Nanobody mutations at the surface of a Paenisporosarcina DUF370 protein

The starting design was a 126-residue nanobody that lay against a DUF370 domain-containing protein from Paenisporosarcina, with CDR3 along a target strand and CDR2 against a target helix.

Target sequence: MYVVIGKLVVVKYSEILTILDFREIKDEKERDEWLQKSQTQSLVEKPRVKSLVVTPLLTYASPLSPQNIVKKINLISGSIPFK

Starting nanobody sequence: QVQLQESGGGLVQAGGSLRLSCAASERISDRYSMGWFRQGPGKEREFAAAINARGDLTYYADSVKGRFTISRDNDKNTVYLQMNSLKPDDTAVYYCAAARAFKSTIILGKPFYAYWGQGTQVTVSS

All structures and outcomes described here came from computation, and none was measured in an experiment. Residues are numbered sequentially along each chain, not by an antibody numbering scheme.

In CDR3, the backbone of I106, L108 and G109 hydrogen-bonded to the target strand at L17 to I19. F112 rested on target L17 and T18, while F102 to T105 covered target L20, D21, E24 and I25. In CDR2, L57 and Y59 lay on the target helix from P66 to I73, and R54 formed a salt bridge with target E24. Framework residues added hydrogen bonds, D62 to target Y13 and K65 to target N74 and S77. Each variant was made from the running best, initially this design, and compared with it.

1. T58E, in CDR2, left predicted binding essentially unchanged. Threonine and glutamate both only grazed target V70, so the new charge apparently had little to interact with. The starting design remained the running best.

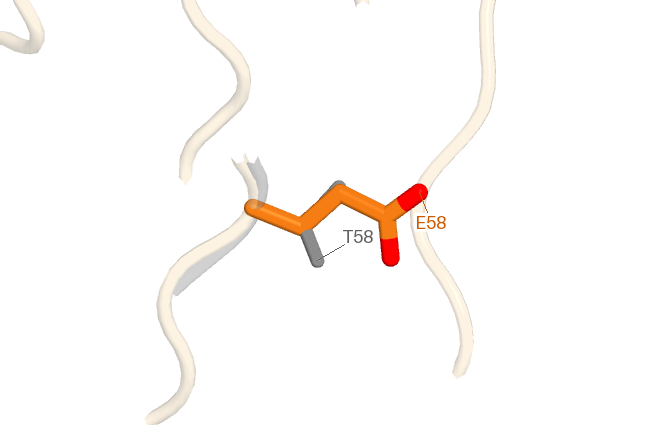
The T58E site, with the old side chain gray and the new one orange; target residues, blue in the close-ups, are too distant to be drawn here. Only one of the repeated predictions is pictured each time, with dashes for its possible hydrogen bonds; the text counts only contacts that most of the models share.

2. F112L, in CDR3, was expected to enhance affinity greatly. Leucine rested on target L17 and T18 just as phenylalanine had, and binder S104 gained contact with target E24. The contacts alone did not explain so large a gain, but a smaller, more flexible side chain may have fitted against the strand better than a rigid ring. This variant became the running best.

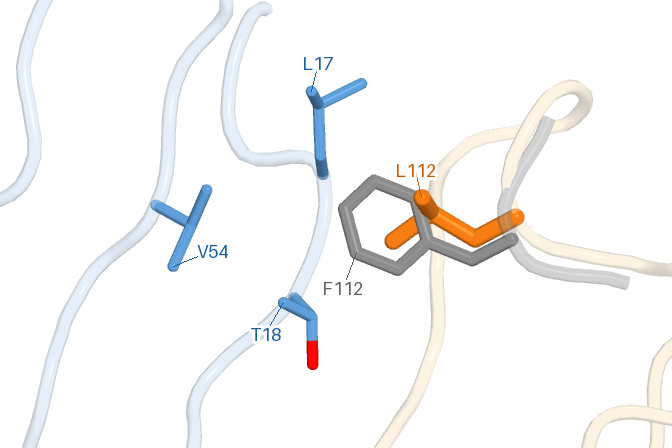
F112L with target L17, T18 and V54.

3. With F102K, in CDR3, predicted binding was improved. Lysine kept the contacts with target E24 and I25. Elsewhere, binder D62 settled against target Y13, and binder T105 lost its hydrogen bond to the backbone of target D21. A positive charge plausibly suited this acidic part of the target, although no salt bridge appeared. The mutation was carried forward.

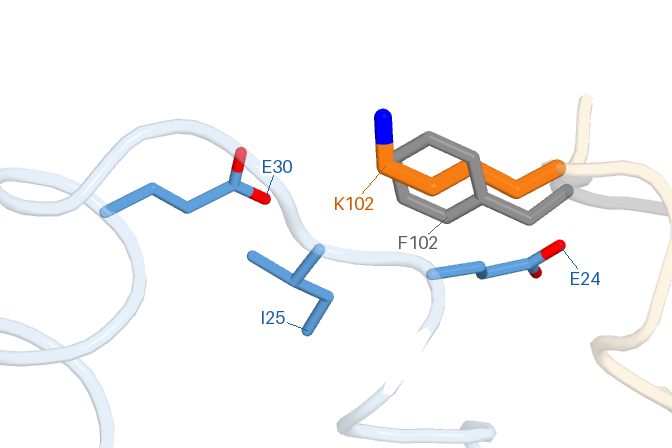
F102K with target E24, I25 and E30.

4. L108P, in CDR3, was predicted to destabilize the complex. Proline touched target I16 and L17, but the backbone hydrogen bond that leucine had made with L17 was gone. Proline has no amide hydrogen to donate, which probably disturbed the pairing with the strand. Other contacts shifted in both directions, and L108 was kept.

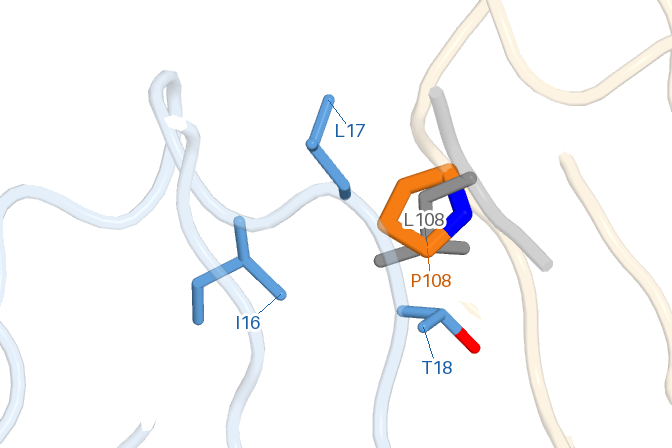
L108P with target I16, L17 and T18.

5. The calculation disfavored I107L, in CDR3. Both isomers made only glancing contact with target L17 and T18, and binder K103 even gained a backbone hydrogen bond to target E24, so the contacts offered no explanation. Isoleucine, branched at its beta carbon, may have better supported an extended backbone. The running best stayed as it was.

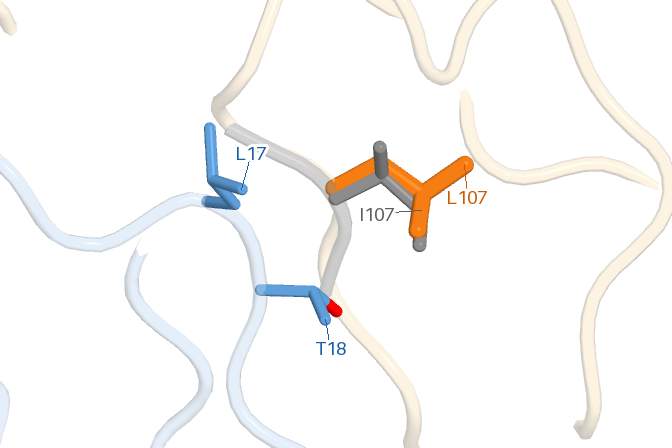
I107L with target L17 and T18.

6. L108F was computed to be unfavorable. The ring kept leucine's contact with target I16 and the backbone bond to target L17, and also reached target I19, while binder D62 no longer rested on target Y13. Reaching further did not help, perhaps because the ring was too bulky for the site. Leucine was retained.

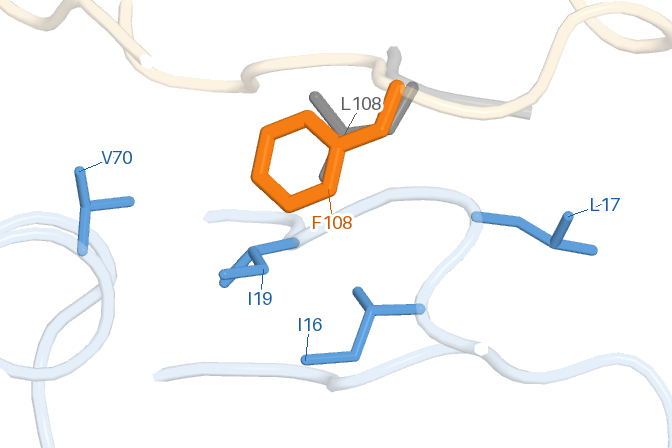
L108F with target I16, L17, I19 and V70.

7. L112Y was expected to reduce affinity sharply. Tyrosine lay on the same target residues as leucine, L17 and T18. Together with the earlier result for phenylalanine, this suggested that an aromatic ring fitted poorly here. L112 stayed in the running best.

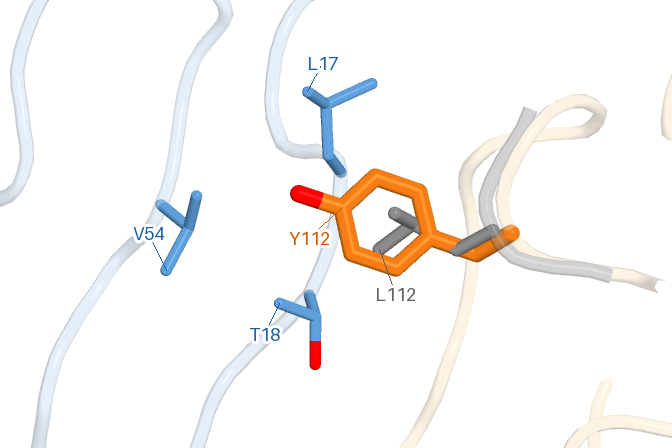
L112Y with target L17, T18 and V54.

8. Predicted binding was about the same with L108I. Isoleucine gave up the contact with target I16 but preserved the backbone bond to target L17, and binder K103 gained one to target E24. The contact with I16 therefore seemed dispensable. The mutation was not adopted.

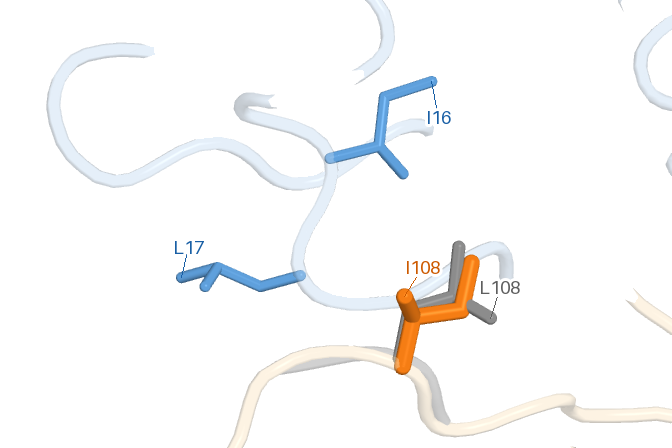
L108I with target I16 and L17.

9. Y59F in CDR2 and I106L in CDR3 were together predicted to destabilize the complex. Phenylalanine kept tyrosine's contacts with target V70 and I73. L106 kept the backbone bonds to target T18 and I19, but its side chain no longer lay against I19, and binder S104 lost contact with target D21. Looser packing along the strand was a possible cause, though the mutations were not tested separately. Neither was kept.

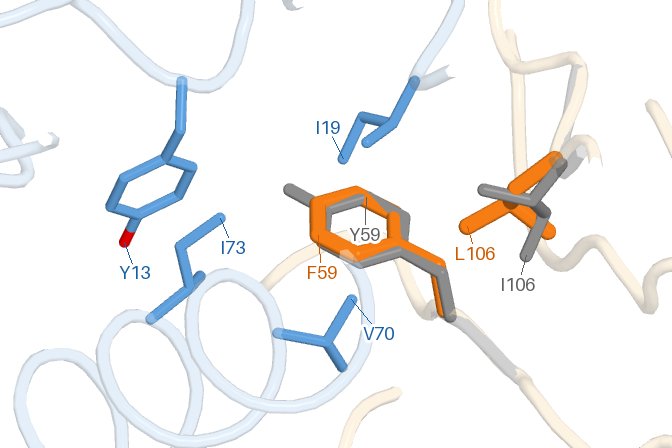
I106L and Y59F with target Y13, I19, V70 and I73.

10. R54G and Y59L, both in CDR2, were jointly favored by the calculation. R54 had by then no stable contact with the target, and glycine made none. L59 touched target Y13 as well as V70 and I73. New hydrogen bonds joined the backbone of binder T58 to target N74, the backbone of binder Y60 to target Y13, and binder S104 to target Q67. Meanwhile, binder D62 released target Y13 and binder L108 left target I16. The smaller side chains may have let CDR2 settle closer to the target, but neither mutation could be credited alone. Both entered the running best.

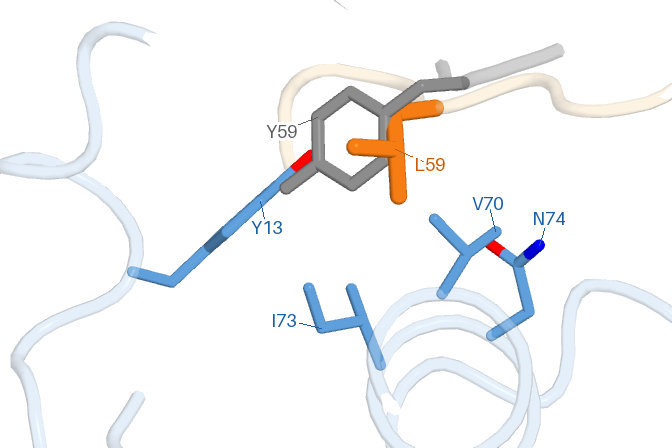
Y59L with target Y13, V70, I73 and N74.

11. L112E was computed to be roughly neutral. Glutamate kept leucine's contact with target L17 but not T18. Binder I106 lost its backbone bond to target T18, while binder T105 regained its bond to the backbone of target D21. Tolerance of a charge suggested that shape mattered more than hydrophobicity at position 112. Leucine was kept.

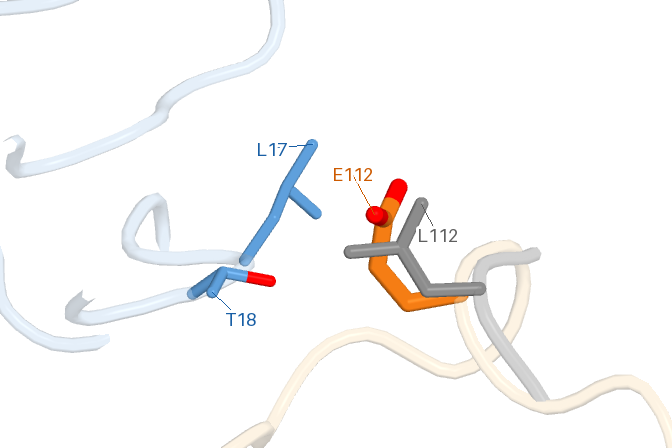
L112E with target L17 and T18.

12. With L57I, in CDR2, predicted binding was reduced. Isoleucine touched the same target residues, P66, Q67 and V70. However, the hydrogen bonds from binder Y60 to target Y13 and from binder S104 to target Q67 disappeared, and binder D62 returned to Y13. Branching nearer the backbone may have shifted how CDR2 sat on the helix. L57 was retained.

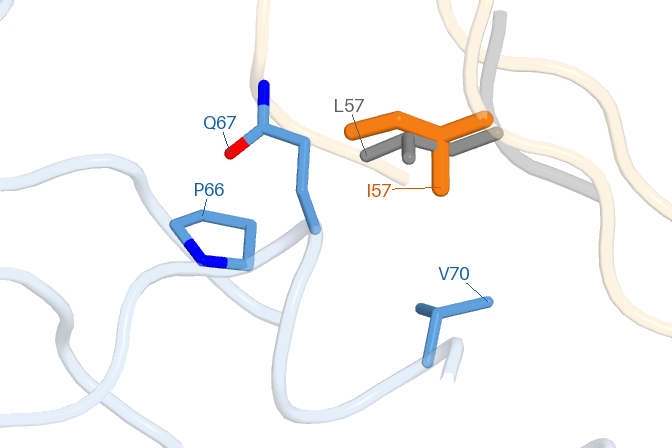
L57I with target P66, Q67 and V70.

13. K102R and T105S, both in CDR3, were expected to leave affinity much as it was. Lysine had by then touched only target E24, whereas arginine also reached I25 and formed a salt bridge with target E30. Serine stayed on target L20 and bonded to the backbone of target D21, but binder S104 lost its bond to target Q67. The added polar contacts brought no net predicted gain, and the pair was set aside.

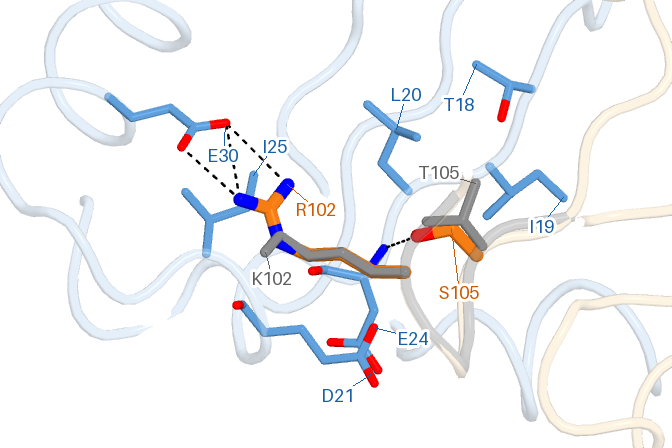
T105S and K102R with target T18 to D21, E24, I25 and E30.

14. The calculation neither favored nor disfavored S104N with G109R, both in CDR3. Serine's side chain had hydrogen-bonded to target E24 and Q67, and asparagine's bonded to D21 and Q67 instead. R109 lay against target L17 but lacked glycine's backbone bond to it, and binder L108 regained target I16. These exchanges may have balanced out. The running best did not change.

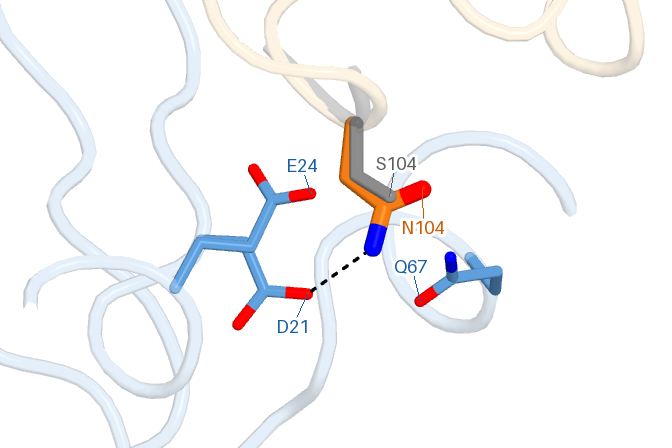
S104N with target D21, E24 and Q67.

15. S104R with L108V also left predicted binding about unchanged. Arginine traded serine's side-chain hydrogen bonds for a salt bridge with target D21, but came close to the like charge of target R23, which may have offset the benefit. Valine kept the backbone bond to target L17 while losing the contact leucine then had with target Y13. Neither mutation was carried forward.

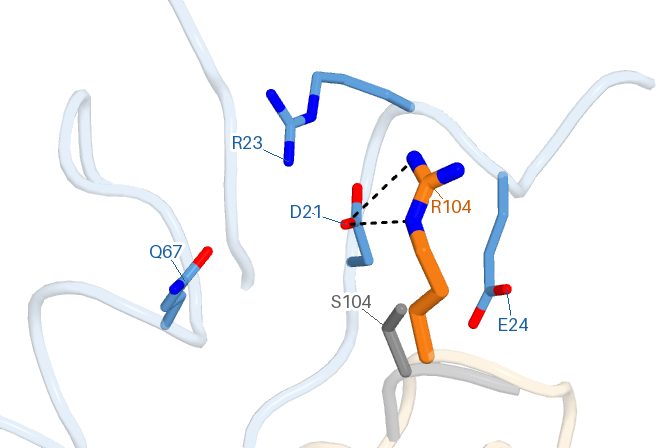
S104R with target D21, R23, E24 and Q67.

16. L108F combined with L112S was predicted to destabilize the complex severely. F108 lay on target I16 and I19 instead of Y13, and serine scarcely reached target L17 and T18, which leucine had covered. Binder L57 and L59 both lost target V70. L108F had already been unfavorable alone in an earlier running best, and the small serine may have added to the cost, although it was never tested alone. Both leucines were kept.

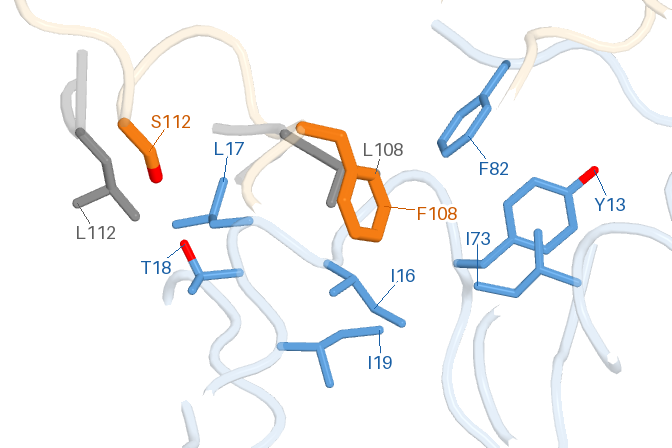
L108F and L112S with target Y13, I16 to I19, I73 and F82.

17. For I106V, no clear change in affinity was expected. Valine preserved the backbone bonds to target T18 and I19 and the side-chain contact with I19. A shorter beta-branched residue thus seemed sufficient, but isoleucine remained in the running best.

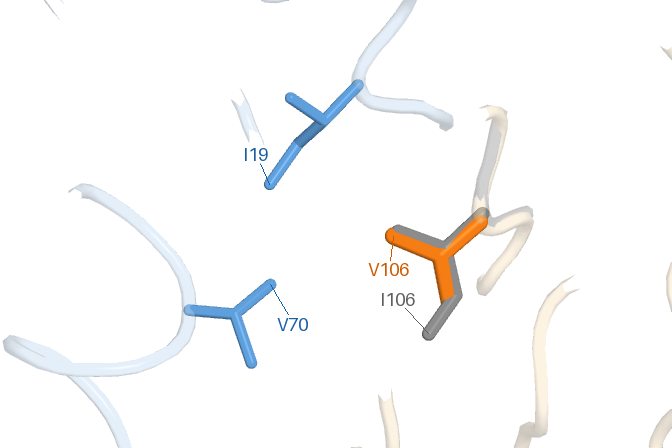
I106V with target I19 and V70.

18. T105H was disfavored by the calculation. Histidine kept threonine's contact with target L20, extended it to target D21 and hydrogen-bonded to the D21 backbone. These additions did not account for the result; the ring may have been too large for a site that had accepted threonine and serine. T105 was retained.

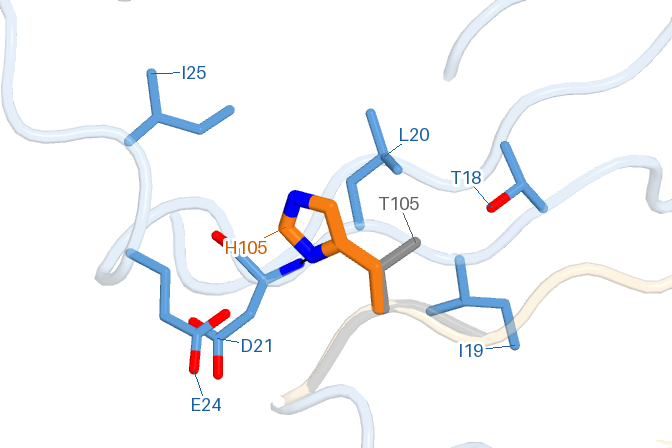
T105H with target T18 to D21, E24 and I25.

19. G109I was computed to be strongly unfavorable. Isoleucine pressed on target L17 and K83 and lost glycine's backbone bond to L17. Binder L112 also lost L17, and binder S104 its bond to target Q67. The G109R variant had lacked the same backbone bond without a net penalty, so that loss alone was an unlikely explanation. A beta-branched side chain may have distorted the loop where flexible arginine did not. Glycine was kept.

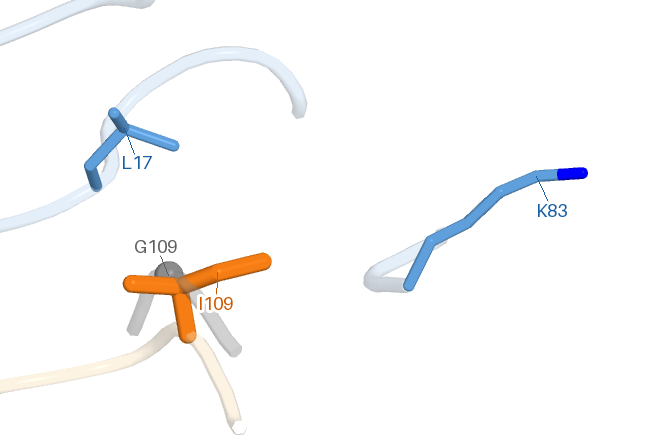
G109I with target L17 and K83.

The overall best was variant 10, which carried R54G, Y59L, F102K and F112L. Its predicted binding was greatly improved over the start, and its interface was modelled with confidence.

Final nanobody sequence: QVQLQESGGGLVQAGGSLRLSCAASERISDRYSMGWFRQGPGKEREFAAAINAGGDLTLYADSVKGRFTISRDNDKNTVYLQMNSLKPDDTAVYYCAAARAKKSTIILGKPLYAYWGQGTQVTVSS

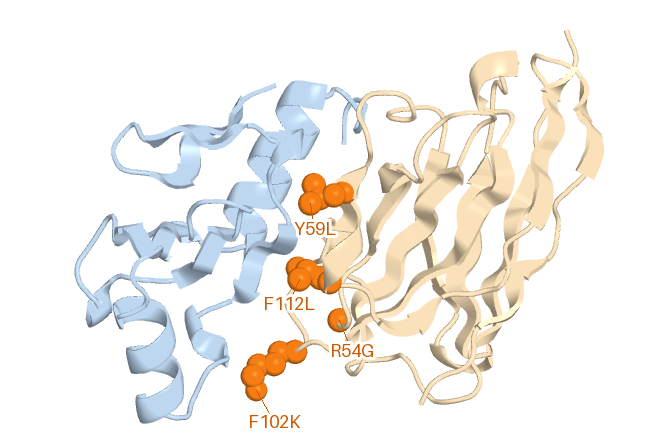
The whole final complex, with the target pale blue, the binder pale orange and the side chains that differ from the start as orange spheres.

Against this target, the predictions favored a CDR3 whose backbone paired with the target strand at L17 to I19 through binder positions 106, 108 and 109. They favored isoleucine or valine at 106, an aliphatic residue at 108, glycine at 109 and isoleucine at the neighboring 107. Position 112, over target L17 and T18, suited a medium-sized, non-aromatic side chain, either leucine or glutamate. Near the acidic target D21 and E24, the preferred binder residues were basic at 102, able to hydrogen-bond at 104 and small at 105. On the target helix, the favored arrangement had leucines at binder 57 and 59, the latter introduced together with glycine at 54.

The predictions argued against rings at 105, 108 and 112, proline included at 108, and against isoleucine at 57 and 109. Extra salt bridges brought no net predicted gain in the variants that formed them, and a close fit of moderately sized side chains appeared to matter more than added contacts.